A phenylalanine projects from a helix near the end of the target, a KANL3/Tex30 alpha/beta hydrolase-like domain-containing protein from Glycine subgenus Soja. An antibody Fv is modelled against that helix and a neighboring loop. Nothing is measured in a laboratory: structures and outcomes alike are computed.

Target sequence: MVACMKDINVSAVVCLGYPLKGINGAVRDETLLQLTVPTKFVQGSKDALCPLEKLEATRKKMKVPNELHVIDGGDHSFKIGKKHLQANNSTQDEAEDVAVQAIAAFFFRSLEG

Starting antibody: VH: QVQLVQSGAEVKKPGSSVKVSCKASGGTLRVYVISWVRQAPGQGLEWMGWIGQDFGGPNYAQKFQGRVIITADESSNTAYMELNSLKSEDTAVYYCAKLSLRLRDGGGGIYPPGLDIWGQGTMVTVSS VL: DIVLTQTPLSLPVSLGDQASISCRSSQSLVDSNGDTSLHWYLQKPGQSPKLLIYKVSDRASGVPDRFSGSGSGTDFTLKISRVEAEDLGVYFCSQSDHILRTTFGAGTKLELK

Modelled complex:
Amino acid sequence: MVACMKDINVSAVVCLGYPLKGINGAVRDETLLQLTVPTKFVQGSKDALCPLEKLEATRKKMKVPNELHVIDGGDHSFKIGKKHLQANNSTQDEAEDVAVQAIAAFFFRSLEG
Amino acid sequence: QVQLVQSGAEVKKPGSSVKVSCKASGGTLRVYVISWVRQAPGQGLEWMGWIGQDFGGPNYAQKFQGRVIITADESSNTAYMELNSLKSEDTAVYYCAKLSLRLRDGGGGIYPPGLDIWGQGTMVTVSS
Amino acid sequence: DIVLTQTPLSLPVSLGDQASISCRSSQSLVDSNGDTSLHWYLQKPGQSPKLLIYKVSDRASGVPDRFSGSGSGTDFTLKISRVEAEDLGVYFCSQSDHILRTTFGAGTKLELK
Repeated sequence: MVACMKDINVSAVVCLGYPLKGINGAVRDETLLQLTVPTKFVQGSKDALCPLEKLEATRKKMKVPNELHVIDGGDHSFKIGKKHLQANNSTQDEAEDVAVQAIAAFFFRSLEG
Repeated sequence: QVQLVQSGAEVKKPGSSVKVSCKASGGTLRVYVISWVRQAPGQGLEWMGWIGQDFGGPNYAQKFQGRVIITADESSNTAYMELNSLKSEDTAVYYCAKLSLRLRDGGGGIYPPGLDIWGQGTMVTVSS
Repeated sequence: DIVLTQTPLSLPVSLGDQASISCRSSQSLVDSNGDTSLHWYLQKPGQSPKLLIYKVSDRASGVPDRFSGSGSGTDFTLKISRVEAEDLGVYFCSQSDHILRTTFGAGTKLELK
């Protein structure tokens, strides 16, 4: 499973596929609300463990700058169905590369700050 | 696969301006850093600046600050470099090139892996 | 500003020779994370430059293993174990800093004797 990455030299956090929804359905945002550094989320739009509407609610409560990159059609492992890829003239590799560049841009902006 | 295709050669008079285009295909310009590099005849490579919409910028080499304008148009997937107040020493081939930043192993940030895709170059000749 | 000094500026060889090209930096290229963004490009006659080696020693995709890079701090070397005709051209070293400012060496022309 993908976990949060912390860049020690940048003091920023990237959360990859954060499992916001607990086993009992409760929102598990306590750790996120305690973060003190800029935070970026990368989430699949079809990730059942992190419904995007619930993540938006948590992001609004967070006291640090934060941003979100959505992998359209991606599940919890960021895998996109073949029909979805064909309908959007895209590939899994392209979607992954776009996400990596979004993370790189976030770290770059955080380093200069 | 990303490809960068540049506009055609130009002949300009001293004191005028030139605007070179660099169109990306096979990828989305927004997520890349596009650098501009020039090469005068028989000379080496000279970095001019970069732009990346998600990275900020433009950022210019000090030598060109005040004369160069680097922009990008997301809707046409095209980057531009405009050089003003042209002089004969600005005669050169102008390249655009793509930089894709990489994540360090272990999540320790980013590093620039070099310019991995280059346009074909645009010859700009400045003569009276 | 960082200055990269390449030696020699011209390197005449016979096919099959080993070739060695030096790049010296005016200051250490080791960043705060211990990485060194020192790269090598080959520009064949009439062509755009092509990335050959990045991060001192990592070969770019499709680059044969007869090319090797080494060095640290301020002194870097590109070696070609057996020169082939397609290796002829001008080699440039390059560095980039944390805000992506870039400088190039003056180039080394690898040419037949």

Numbering runs sequentially along each chain. The phenylalanine, target F108, starts out surrounded by heavy-chain W50, F55, L101 and I110 and light-chain L100. Each round alters the incumbent, the best design so far.

Round 1 combines heavy-chain Y32→N, where tyrosine grazes target D97, with light-chain S32→M, where serine has no stable contact. Predicted binding is greatly reduced. No reliable pose emerges, and neither change can be singled out.

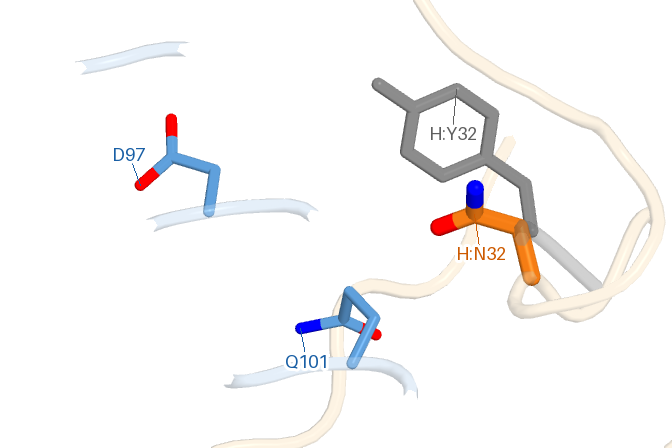
Heavy-chain Y32→N near target D97 and Q101, with the old side chain gray, the new orange and the target blue. The close-ups each come from a single predicted structure, whose polar contacts are dashed; the text counts only contacts that most of the models share.

Round 2 tries heavy-chain F55→Y and light-chain I99→L. The phenylalanine rests on target A104, A105 and F108; the isoleucine brushes F108. Predicted binding is unchanged. Tyrosine keeps A105 and F108 while leucine drifts clear, suggesting that this ring can accept a hydroxyl.

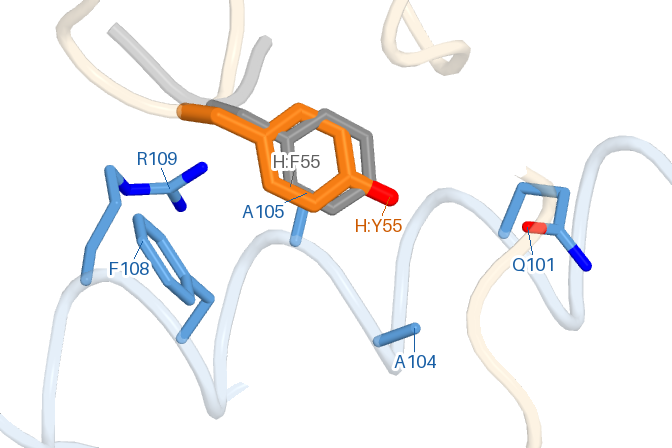
Heavy-chain F55→Y beside target A104, A105 and F108.

In round 3, heavy-chain Y32→F and G108→Q replace residues that skim target D97 and target D7 and N9, respectively. The pair is predicted to weaken binding. The pose becomes uncertain; the missing hydroxyl or a less flexible CDR-H3 loop could be responsible.

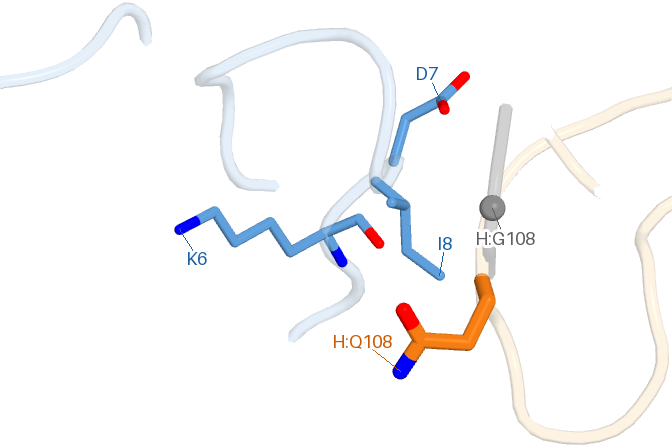
Heavy-chain G108→Q near target K6, D7 and I8.

Round 4 makes heavy-chain S100→T, L101→P and G108→L. The serine grazes target Q101, the glycine skims D7 and N9, and the leucine lies against A104 and F108, its backbone hydrogen-bonded to Q101. Predicted binding is reduced, with no dependable pose. Proline lacks a backbone NH and may distort the loop, though losing glycine could also matter.

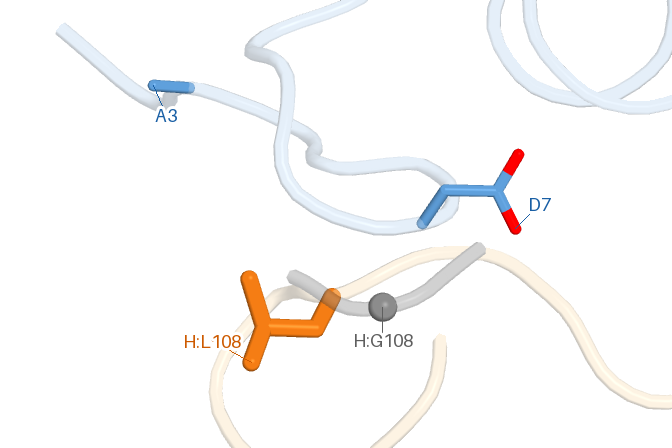
Heavy-chain G108→L near target A3 and D7.

Round 5 brings heavy-chain V31→S, L103→M and I110→S. Valine contacts target Q101; leucine covers V100, I103, A104 and F107; isoleucine covers A104, F107 and F108. Predicted binding falls sharply, and the pose is unresolved. The small polar serines plausibly remove too much nonpolar surface from the helix.

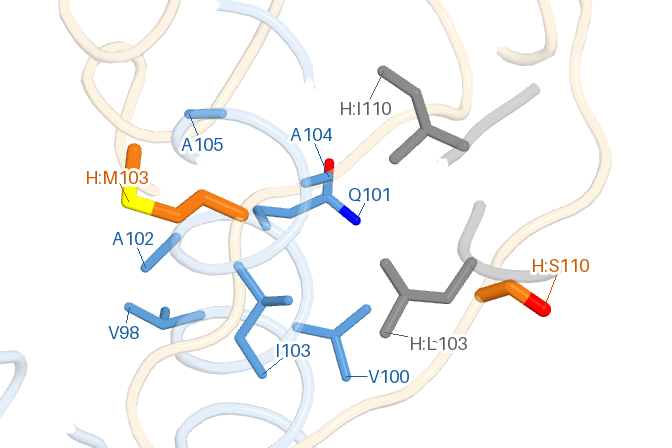
Heavy-chain L103→M and I110→S, overlaid on the incumbent's pose, near target V100, I103 and A104.

Round 6 joins heavy-chain L101→F with light-chain N33→H and I99→L. The leucine meets target Q101, A104 and F108, the asparagine hydrogen-bonds to N9, and the isoleucine brushes F108. Predicted binding is improved, and all three carry forward. Heavy-chain F101 keeps the backbone bond and lies against target Q101 and A104, while light-chain H33 bonds to target D7 and contacts I8. Heavy-chain L103 shifts toward target M5. The two rings may fit the helix and loop more closely.

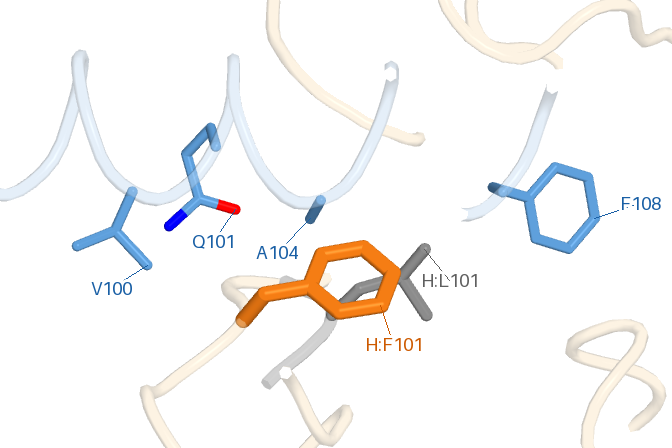
Heavy-chain L101→F beside target Q101, A104 and F108.

Round 7 tests heavy-chain G26→W and P58→A, at positions with no persistent target contact. The pair is predicted to strengthen binding and joins the incumbent. Neither new residue engages the target, so contacts leave the gain unexplained.

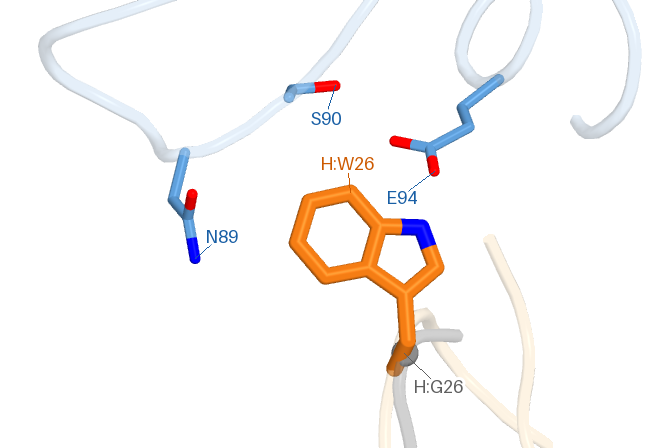
Heavy-chain G26→W near target N89, S90 and E94.

Round 8 applies heavy-chain F101→L and light-chain H33→N. The phenylalanine rests on target Q101 and A104; the histidine bonds to D7 and contacts I8. Predicted binding is reduced. Leucine retains A104 and makes a backbone bond to Q101 but no longer packs against it, and asparagine retains only I8. This reversal supports the two rings as a pair, without separating them.

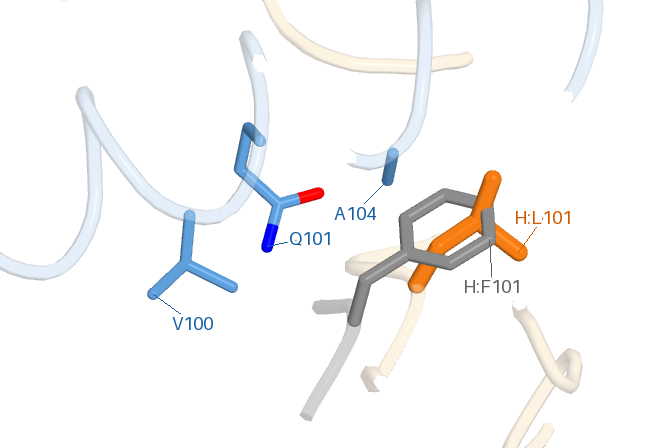
Heavy-chain F101→L beside target V100, Q101 and A104.

Round 9 introduces heavy-chain G27→R and Y111→L, neither original residue being in regular contact with the target. Predicted binding is improved, and both are kept. Arginine hydrogen-bonds to the backbone of target N88, leucine stays clear, and heavy-chain V31 reaches target A102. A better-seated CDR-H1 is one possible reason.

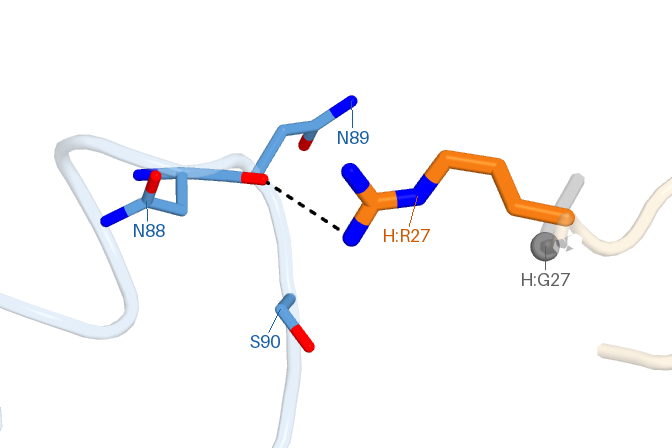
Heavy-chain G27→R near target N88, N89 and S90.

Round 10 pairs heavy-chain D54→G and F101→K. The aspartate makes a backbone hydrogen bond with target R109; the phenylalanine makes one with Q101 and covers Q101 and A104. The changes are predicted to weaken binding severely. No trustworthy pose remains. Lysine may place a charge against nonpolar surface, while glycine may loosen CDR-H2.

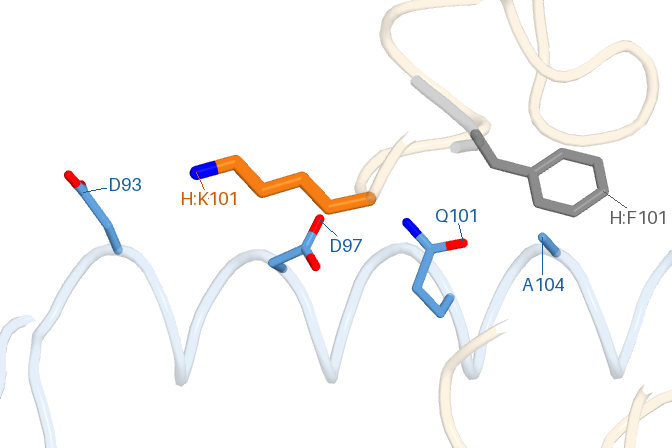
Heavy-chain F101→K, overlaid on the incumbent's pose, near target D97, Q101 and A104.

Round 11 makes heavy-chain L103→V and G109→N. Leucine touches target M5 and V100, and glycine pairs backbone to backbone with K6. Predicted binding holds level. Valine keeps only V100 and asparagine loses the pairing, so both lost contacts appear dispensable here.

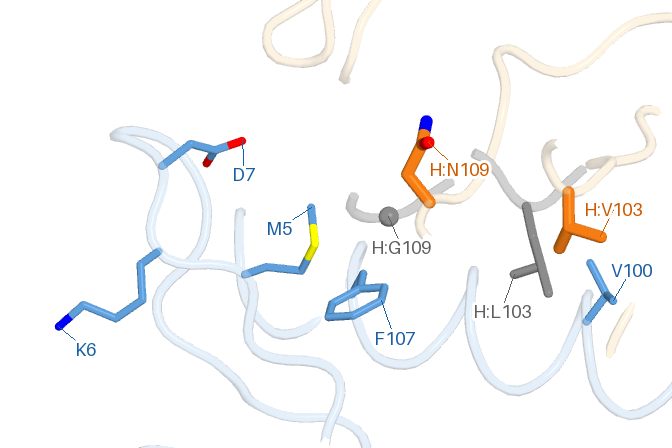
Heavy-chain L103→V and G109→N near target M5, K6 and V100.

Round 12 takes heavy-chain R27→L, at the bond to target N88, with light-chain L99→T, where leucine grazes target F108 and E112. Predicted binding is essentially unchanged. The N88 bond disappears and threonine still brushes F108, making that bond a doubtful explanation for round 9.

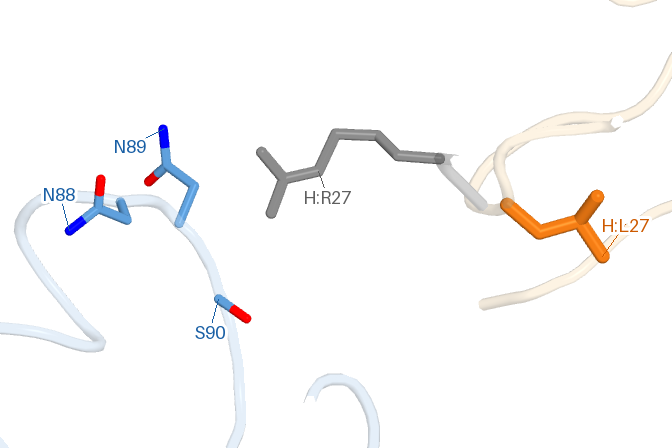
Heavy-chain R27→L near target N88, N89 and S90.

Round 13 combines heavy-chain F101→Y and G109→L with light-chain L100→R. The original residues engage target Q101 and A104, K6, and F108, respectively. Predicted binding drops. Tyrosine keeps A104 and the backbone bond but loses packing on Q101, leucine shifts to D7 and A104, and arginine leaves F108. Exchanging that nonpolar contact for a charge is a plausible cost, though not isolated.

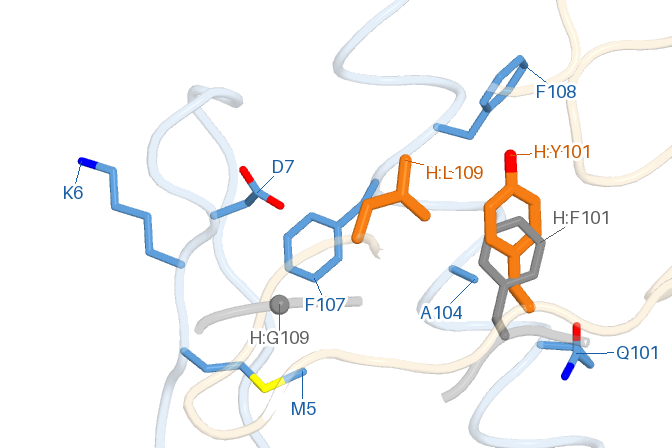
Heavy-chain F101→Y and G109→L near target K6, D7, Q101 and A104.

Round 14 tries heavy-chain Y32→H and D54→N. Tyrosine now bonds to target D97 and rests on Q101; aspartate has its backbone bond with R109. The pair is predicted to weaken binding. Asparagine preserves the R109 bond, but histidine only skims D97 and Q101, and heavy-chain V31 and F101 lose helix contacts. Looser seating or the lost negative charge near R109 may contribute.

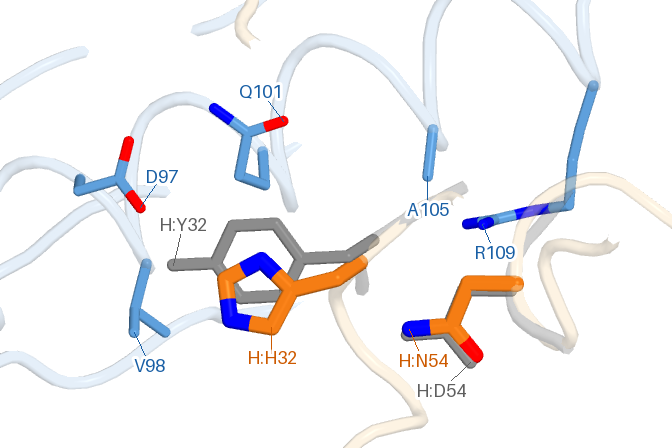
Heavy-chain Y32→H and D54→N near target D97, Q101 and R109.

Round 15 substitutes heavy-chain L103→M, against target M5 and V100, and light-chain L100→M, against target F108. Predicted binding stays about the same. Both methionines keep those contacts, as befits similarly nonpolar side chains, which points toward the serines as the trouble in round 5.

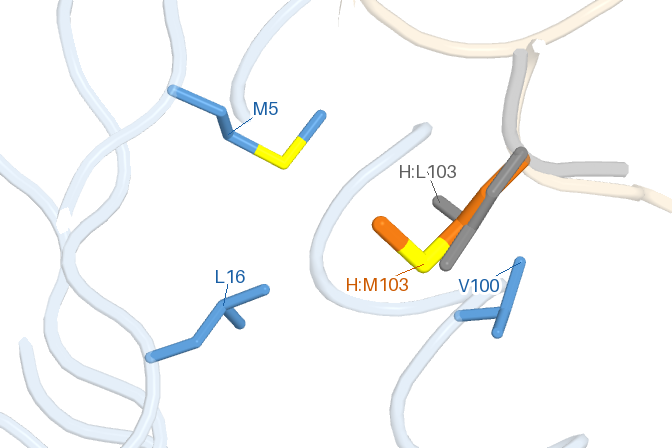
Heavy-chain L103→M near target M5, L16 and V100.

Round 16 couples heavy-chain Y32→N with light-chain H98→S. Tyrosine bonds to target D97 and rests on Q101; histidine grazes F108 and L111. Predicted binding is improved, and both enter the incumbent. The new residues touch the target only lightly, but heavy-chain K98 forms a salt bridge with target D97, perhaps using room the tyrosine vacates. Round 1 includes the same asparagine, so the companion change or the surrounding sequence seems to matter.

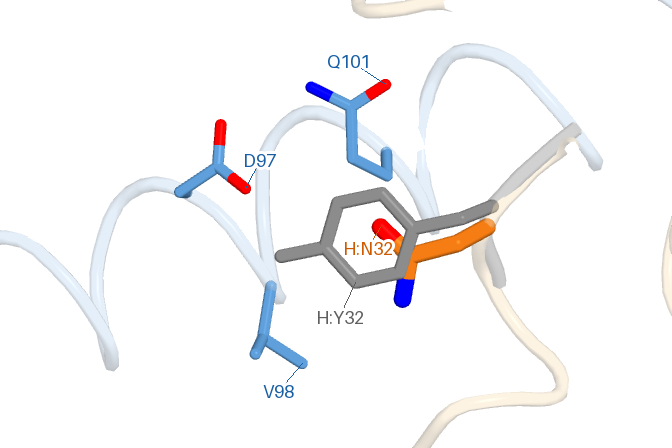
Heavy-chain Y32→N beside target D97, V98 and Q101.

Round 17 makes heavy-chain G109→I and light-chain S32→Q. Glycine pairs with the backbone of target K6, and serine now hydrogen-bonds to N9. Predicted binding is reduced. Isoleucine reaches target I103, A104 and F107, but heavy-chain I110 loses A104, the K6 backbone pairing rearranges, and glutamine loses the N9 bond. The added bulk may displace useful contacts.

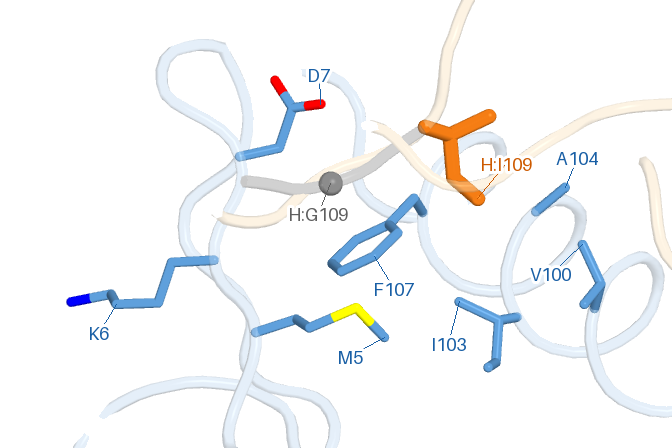
Heavy-chain G109→I near target K6, I103, A104 and F107.

The best design is the incumbent from round 16, with a confidently modelled interface and predicted binding far stronger than at the start. It carries heavy-chain G26→W, G27→R, Y32→N, P58→A, L101→F and Y111→L, and light-chain N33→H, H98→S and I99→L.

Its sequence: VH: QVQLVQSGAEVKKPGSSVKVSCKASWRTLRVNVISWVRQAPGQGLEWMGWIGQDFGGANYAQKFQGRVIITADESSNTAYMELNSLKSEDTAVYYCAKLSFRLRDGGGGILPPGLDIWGQGTMVTVSS VL: DIVLTQTPLSLPVSLGDQASISCRSSQSLVDSHGDTSLHWYLQKPGQSPKLLIYKVSDRASGVPDRFSGSGSGTDFTLKISRVEAEDLGVYFCSQSDSLLRTTFGAGTKLELK

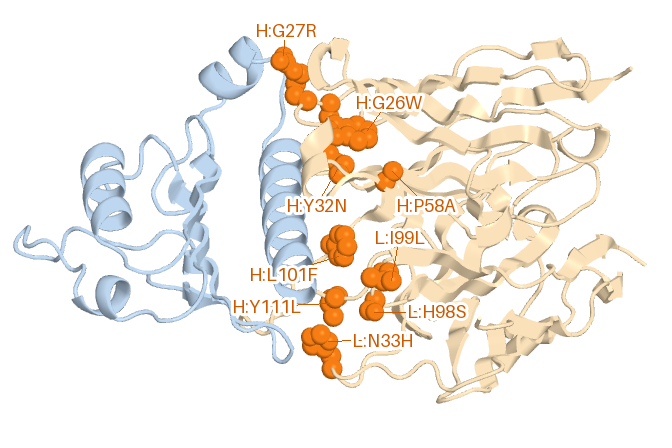
The final complex, target pale blue and antibody pale orange, with side chains that differ from the start as orange spheres.

The predictions favor nonpolar cover along the target helix. Heavy-chain W50 and F55 and light-chain L100 surround target F108, with tyrosine tolerated for that phenylalanine and methionine for that leucine. Heavy-chain F101 suits target Q101 and A104, heavy-chain V31 and I110 supply branched aliphatic contacts, and heavy-chain position 103 accepts leucine, methionine or valine against target V100.

Around this core they favor polar partners: heavy-chain K98 for target D97, with asparagine at heavy-chain 32 in this setting; heavy-chain D54 by target R109; and light-chain S32 and H33 for the target loop from D7 to N9. Heavy-chain G107 and G109 meet the backbone of target K6.

The changes to avoid, all judged in combinations, are proline or lysine at heavy-chain 101, serines at heavy-chain 31 and 110, larger residues at heavy-chain 108, bulky aliphatics at heavy-chain 109, long side chains at light-chain 32, and arginine at light-chain 100.